Client: My target is gluconokinase from Pseudomonadota, possibly just one domain of it: MQNAFEGVDANSWVHGSGAVSPVIVMGVSGCGKTTLGSALAERLNATFLDADDFHPEANVAKMRAGMPLSDVDRAPWLSALNRELRTRSAAGEAVVLACSALKKNYRAAISADLAQAHWIFLDGSFELIAARMRARPNHYMPESLLRSQFEALERPADAMTISIALSAAEQVDAALRGLQRHSPD

The starting design is a 65-residue minibinder: MEELIDEVIVEYNGKEYTVEVYMLDDERVKLSYENKERTVSAILYLEVDEKLYEAAKEVVEEALK

Computed backbone of the complex, before any changes:
């Protein structure tokens, strides 16, 4: 029996110029962006990208020195992500990007001058994420760090929202179904 | 007061070393191995696993010099 998702692939997102719309998975730290993003990329035969790999050296140096990043520091990082997405889209390459992208203006910068981008918001309550982090052996996130993530989060109005209460497989299935419904015409 | 929140296992020259991670405040964590330590941003710890590992490895390398 064929896979129920056999009809969903990157070709359904191709524009007249041959450009392909990227998929961006967002949410707070600990919500499973990388797990969903990489699994989804496999199902779509797309390249998986992690936004944290694109920080300029100056930002990495600040973070390694224990310094916070300002919005001025973030601007070149967001520009690099946008440039990466635009370049691959124009080349016809399907991409799934994992990026926290907690604020509206970050999301606007990431998708600037793209004909279309498919935003997926992995949604989970503070309590659910905190409980999952506590259950991990020899690794957990202090609640104060998680709380600051939720305080920074400006919930997207027009993203596909997927609950983290779903299993990993159910999350992938939901993402695929949502992407199929939003294929460009 | 510093709170131990994690451990990073680092491989160096075929051996494994345990680097302790302490919460300093909402913006900073400390990587510690023996008599060497390094403070990094909480964002590095939360989001940039590969760079966290590299920083932890450097602490081990400094301790073993």
């Amino acid at each position: 029996m064929q896979n129920a998702f056999e009809g969903v692939d990157a070709n359904s997102w191709v524009h007249g110029s041959g450009a392909v719309s990227p998929v961006i998975v967002m949410g707070v730290s600990g919500c499973g962006k990388t797990t969903l993003g990489s699994a989804l990329a496999e199902r779509l035969n797309a390249t998986f990208l992690d936004a944290d790999d694109f920080h300029p050296e100056a930002n990495v140096a600040k973070m390694r020195a224990g310094m916070p990043l300002s919005d001025v520091d973030r601007a070149p990082w967001l520009s690099a992500l946008n440039r990466e997405l635009r370049t691959r889209s124009a080349a016809g390459e399907a991409v799934v990007l994992a990026c926290s992208a907690l604020k509206k203006n970050y999301r606007a910068a990431i998708s600037a001058d793209l004909a279309q981008a498919h935003w997926i918001f992995l949604d989970g309550s503070f309590e659910l994420i905190a409980a999952r982090m506590r259950a991990r052996p020899n690794h957990y996130m202090p609640e104060s760090l998680l709380r600051s993530q939720f305080e920074a989060l400006e919930r997207p109005a027009d993203a596909m929202t997927i609950s983290i209460a779903l299993s990993a497989a159910e999350q992938v299935d939901a993402a695929l179904r949502g992407l199929q419904r939003h294929s460009p015409d | 007061m510093e709170e131990l929140i994690d451990e990073v296992i680092v491989e160096y020259n075929g051996k494994e070393y345990t680097v302790e991670v302490y919460m300093l405040d909402d913006e900073r964590v400390k990587l510690s191995y023996e008599n060497k330590e390094r403070t990094v941003s909480a964002i590095l710890y939360l989001e940039v696993d590969e760079k966290l590992y590299e920083a932890a490895k450097e602490v081990v390398e400094e301790a073993l010099k």

How does it sit on the target?

Consultant: The structures and all effects on binding are computed, with no experimental test behind them. Binder Ile5, Met23, Ala42 and Leu46 cover a nonpolar patch formed by target Met141, Pro142 and Leu145. Binder Val40, Ser41, Leu44, Val48 and Lys51 gather around the target helix bearing Val60, Met63 and Arg64, and binder Glu54 and Glu58 form salt bridges with that arginine.

Client: What does binder Met23 to Leu do, in strand 2?

Consultant: The modelled interaction gets stronger, and this mutant becomes the reference, the design that mutations are made in and compared with. Both side chains rest on target Pro142 and Leu145, so the less flexible leucine may simply fit better. Hydrogen bonds to target His139 and Tyr140 also rearrange.

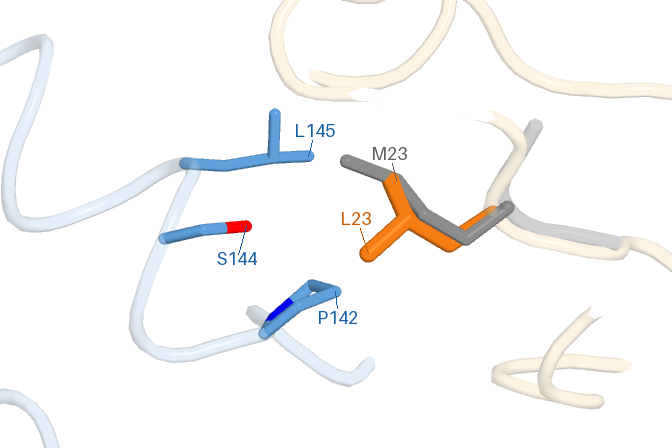
Met23 to Leu, with the old side chain gray, the new one orange, and target Pro142, Ser144 and Leu145 blue. Each close-up shows one of several predicted models, with close polar atoms joined by dashes; the text counts only contacts that most of the models share.

Client: And Val48 to Gly with Glu54 to Asp?

Consultant: Together they make the modelled interaction much weaker, and no reliable pose emerges. Glycine removes the loop side chain touching target Asp52 and Met63, while aspartate may be too short to bridge to target Arg64. Either could be responsible.

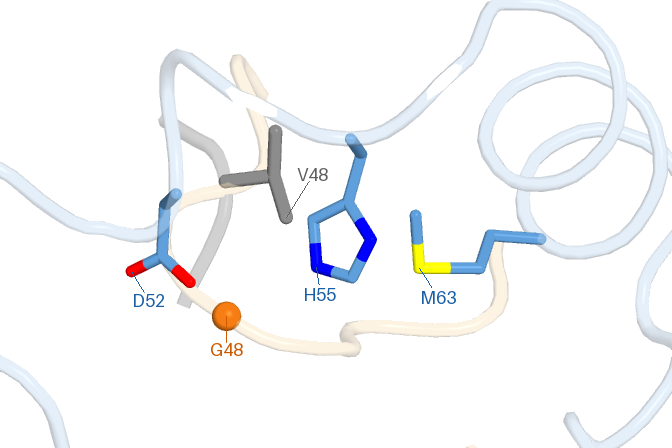
Val48 to Gly, overlaid on the earlier pose beside target Asp52, His55 and Met63.

Client: What about Leu23 to Glu?

Consultant: The predicted interaction is far weaker, leaving the binder's placement uncertain. Target Pro142 and Leu145 accommodate methionine or leucine here, but probably cannot compensate a carboxylate for losing its water.

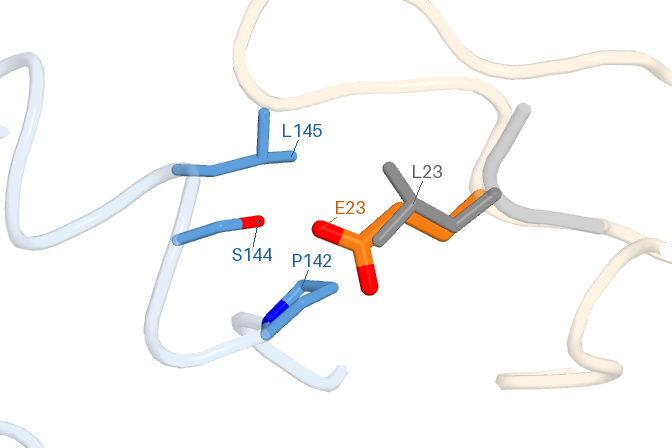
Leu23 to Glu, overlaid on the earlier pose near target Pro142 and Leu145.

Client: How does Ala55 to Trp fare, in helix 2?

Consultant: It greatly weakens the modelled interaction. Alanine only grazes target Arg64, and the mutant has no dependable pose. The bulky indole probably exceeds the available space.

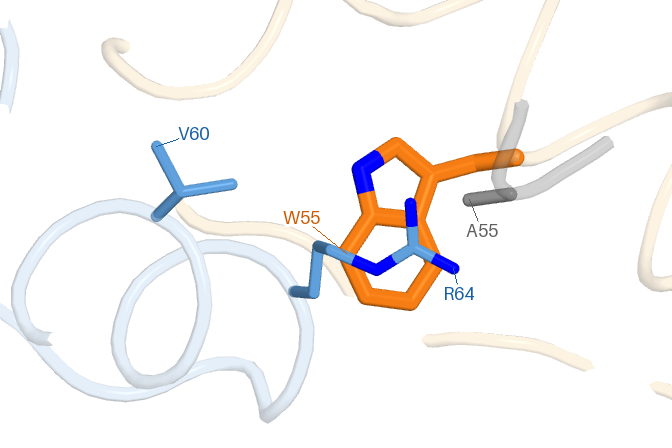
Ala55 to Trp, overlaid on the earlier pose by target Val60 and Arg64.

Client: And binder Leu52 to Gln, in the same helix?

Consultant: The modelled interaction becomes much weaker, with no convincing pose. Leucine's marginal contact with target His139 doesn't explain that. It may instead support the binder's own fold.

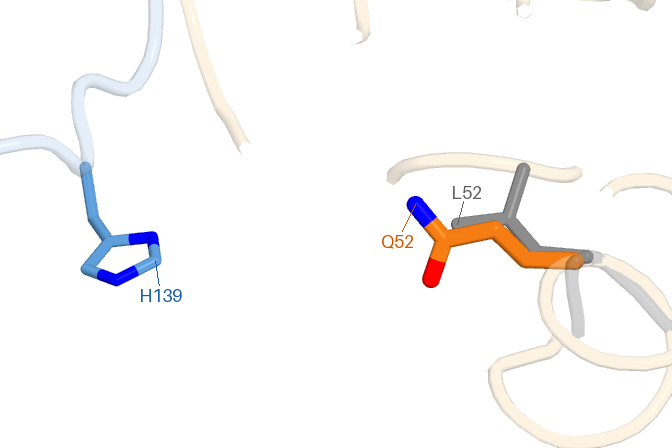
Binder Leu52 to Gln, shown with target His139.

Client: What happens with Lys51 to Val?

Consultant: The modelled interaction strengthens, making this the reference. Lysine lies against target Val60; valine keeps that contact from helix 2 and adds target Arg64. Removing a positive charge near arginine plausibly helps. Elsewhere, binder Ile43 gains target Leu69, while binder Ser41 loses some contact with target Met63 and Gly66.

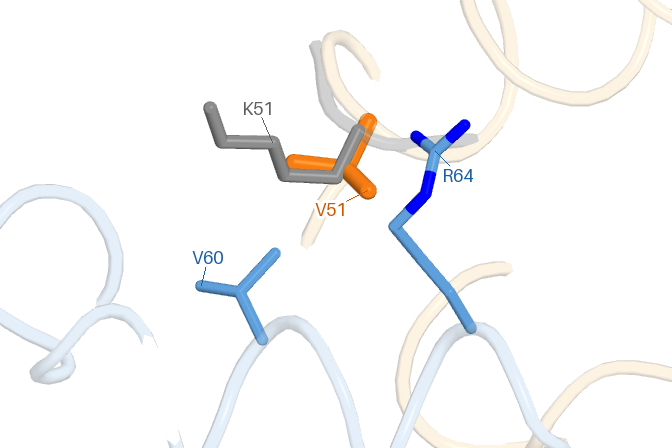
Lys51 to Val, beside target Val60 and Arg64.

Client: What about Leu44 to Glu with Tyr45 to Asp, in helix 1?

Consultant: The predicted interaction is far weaker, and the pose is unresolved. In the reference, leucine nestles against target Met63 and Arg64, and tyrosine hydrogen-bonds to the backbone of target Tyr140. Two carboxylates could disrupt both contacts, but their effects cannot be separated.

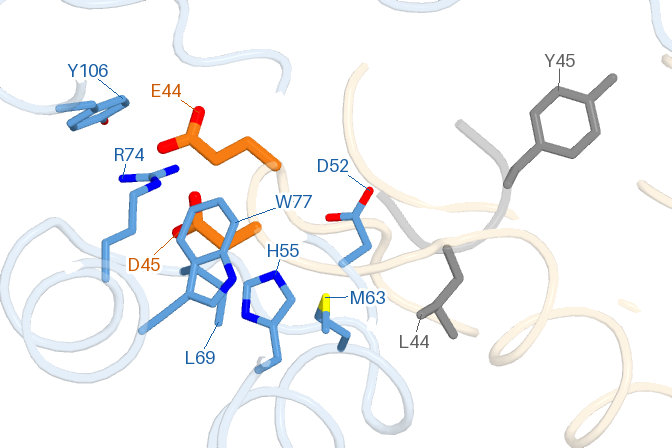
Leu44 to Glu and Tyr45 to Asp, overlaid on the earlier pose among target residues including Asp52, Met63 and Arg74.

Client: And Val40 to Ala, in strand 4?

Consultant: That weakens the modelled interaction. Alanine still touches target Arg64, but presumably covers less of its hydrocarbon stem than valine does.

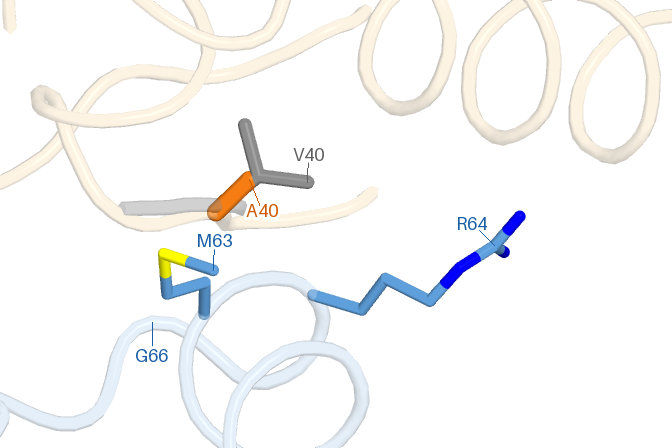
Val40 to Ala, near target Met63, Arg64 and Gly66.

Client: What does Asp6 to Thr do, in strand 1?

Consultant: The modelled interaction gets weaker. Aspartate leans on target His139 and hydrogen-bonds to its backbone, whereas threonine bonds to the backbone of target Asn138. The new bond apparently doesn't repay the loss.

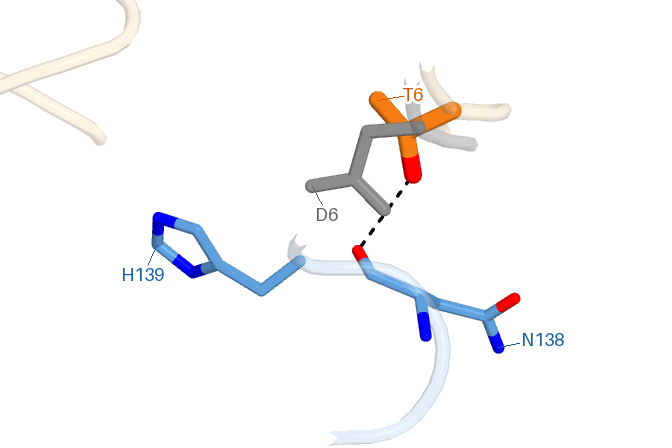
Asp6 to Thr, with target Asn138 and His139.

Client: How about Ser41 to Pro, in strand 4?

Consultant: A much weaker interaction is predicted, without a trustworthy pose. Serine shares a backbone-to-backbone hydrogen bond with target Met63. Proline lacks an amide hydrogen and constrains the chain, so it probably disrupts that pairing.

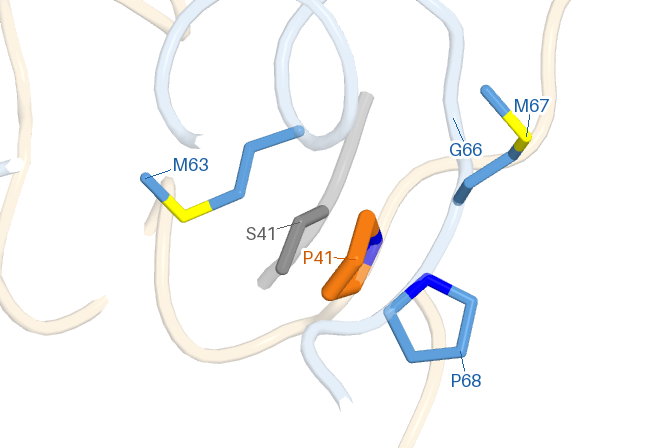
Ser41 to Pro, near target Met63, Gly66, Met67 and Pro68.

Client: And Ala42 to Val, in helix 1?

Consultant: The modelled interaction weakens sharply, and the binder cannot be placed reliably. Alanine already meets target Leu145, so there may be no room for two more methyl groups.

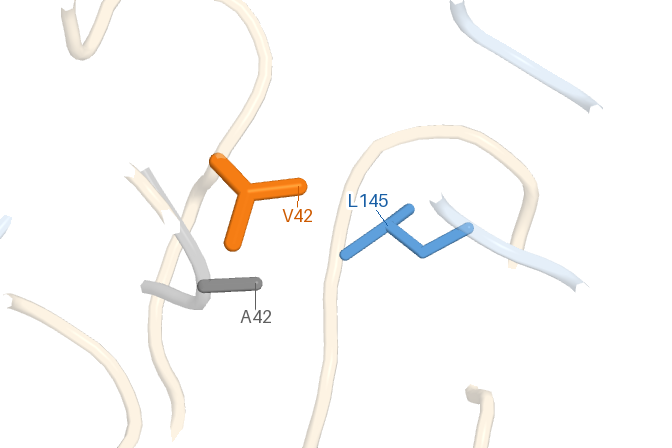
Ala42 to Val, beside target Leu145.

Client: What comes of Ile43 to Glu with Ala55 to Val?

Consultant: The modelled interaction gets much stronger, and both mutations enter the reference. In helix 1, isoleucine contacts target Met63 and Leu69; glutamate keeps the methionine and trades the leucine for a salt bridge with target Arg74. Valine settles against target Arg64, perhaps filling a space too tight for tryptophan. Binder Ser41 also regains target Gly66. Neither mutation appears alone, so the credit belongs to the pair.

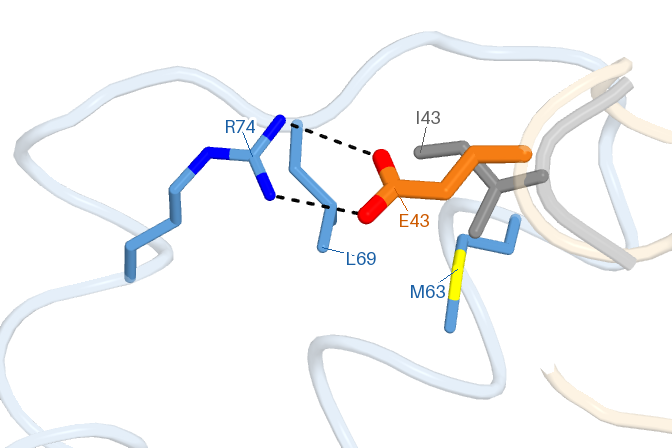
Ile43 to Glu, with target Met63, Leu69 and Arg74.

Client: What about Val48 to Leu, in the loop?

Consultant: It strengthens the modelled interaction and becomes the reference. Valine at this stage touches only target Met63, while leucine also reaches target Asp52, suggesting a fuller fit. Binder Glu47 switches its hydrogen bond from target Ser100 to Ser29, and binder Glu43 now lies near the like-charged target Asp52.

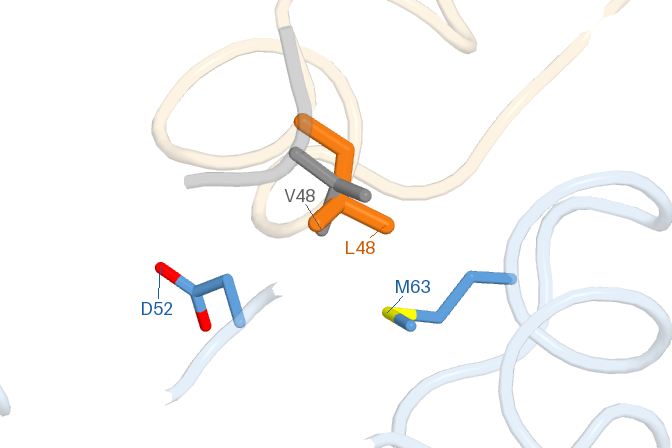
Val48 to Leu, beside target Asp52 and Met63.

Client: And Val40 to Arg?

Consultant: The predicted interaction is far weaker, with no credible pose. Valine rests on target Arg64, and a second arginine likely brings repulsion and crowding. Taken with alanine, this suggests a preference for a medium-sized nonpolar side chain.

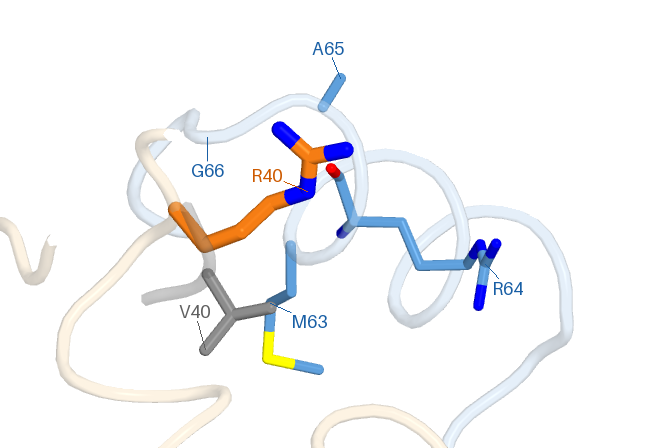
Val40 to Arg, near target Met63, Arg64, Ala65 and Gly66.

Client: How does Leu48 to Ser fare?

Consultant: The modelled interaction is weaker. Serine hydrogen-bonds to target Asp52 but gives up leucine's packing there and against target Met63, which seems to matter more. Binder Leu46 gains contacts, while binder Tyr45 and Glu47 lose hydrogen bonds.

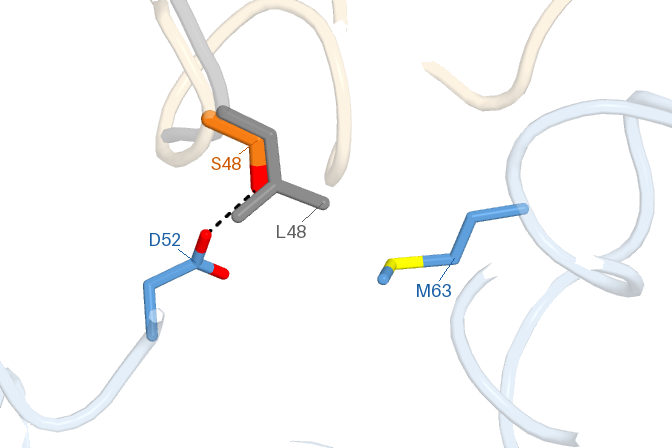
Leu48 to Ser, with target Asp52 and Met63.

Client: What does Ser41 to Val do?

Consultant: It weakens the modelled interaction. Valine keeps serine's backbone bond to target Met63 and its packing, and adds target Met67 and Pro68. Binder Glu27 and Thr39 gain contacts too, so the contacts don't explain the result. As with proline, the backbone may be accommodating a more restrictive residue poorly.

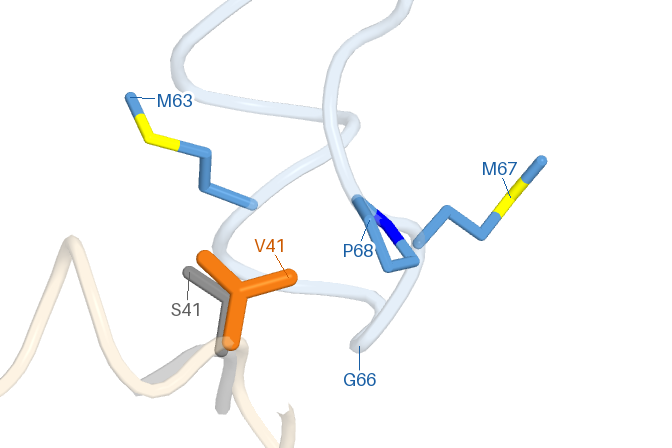
Ser41 to Val, beside target Met63, Gly66, Met67 and Pro68.

Client: And Asp25 to Asn with Glu47 to Asn?

Consultant: The modelled interaction gets much weaker, and the pose shifts. Binder position 25, in strand 2, loses its faint contact with target Leu145. In helix 1, Asn47 hydrogen-bonds to target Asp50 and Asp52 instead of Ser29, removing a like-charge pairing. Binder Asp6 and Val8 gain target Tyr140, but binder Leu23 leaves target Pro142 and Leu145. That loss may outweigh the gains, though neither mutation can be singled out.

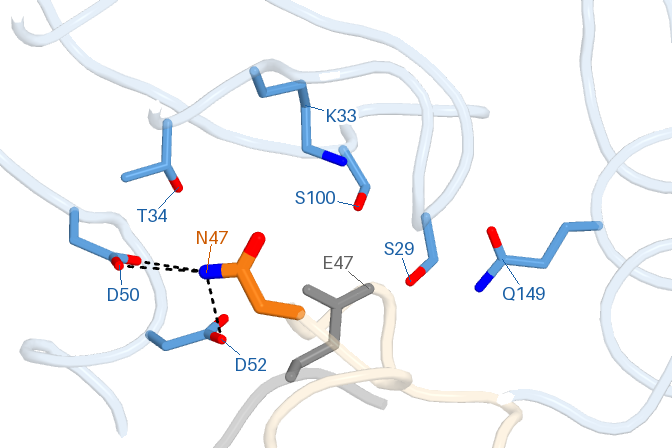
Glu47 to Asn, among target residues including Ser29, Asp50, Asp52 and Ser100.

Client: Which design is best overall?

Consultant: The one carrying Met23 to Leu, Ile43 to Glu, Val48 to Leu, Lys51 to Val and Ala55 to Val. Its modelled interaction is much stronger than the starting design's, and its interface is confidently predicted: MEELIDEVIVEYNGKEYTVEVYLLDDERVKLSYENKERTVSAELYLELDEVLYEVAKEVVEEALK

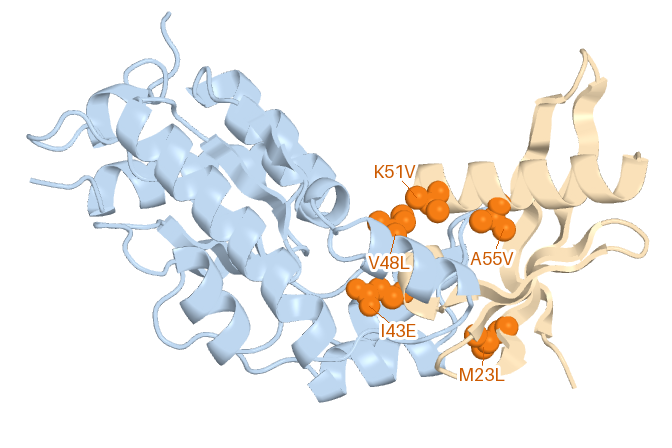
The final complex, with the target pale blue, the binder pale orange and the side chains that differ from the start as orange spheres.

Client: So what does this target want from a binder?

Consultant: The predictions favor nonpolar cover on two patches. Target Met141, Pro142 and Leu145 take binder Leu23, a small Ala42, and the unvaried Ile5 and Leu46. Target Val60, Met63 and Arg64 take valines at binder positions 40, 51 and 55 and leucines at 44 and 48.

Around these, the favored design has glutamates at 54 and 58 for target Arg64 and at 43 for target Arg74, although Glu43 and Val55 are supported only as a pair. It keeps binder Asp6, Ser41 and Tyr45 hydrogen-bonded to the target's backbone.

The predictions argue against negative charge at binder position 23, arginine or alanine at 40, proline or valine at 41, extra bulk at 42, a small polar residue at 48, glutamine at 52 and tryptophan at 55. Added contacts alone do not ensure a stronger modelled interaction, especially when existing nonpolar packing is lost along the way.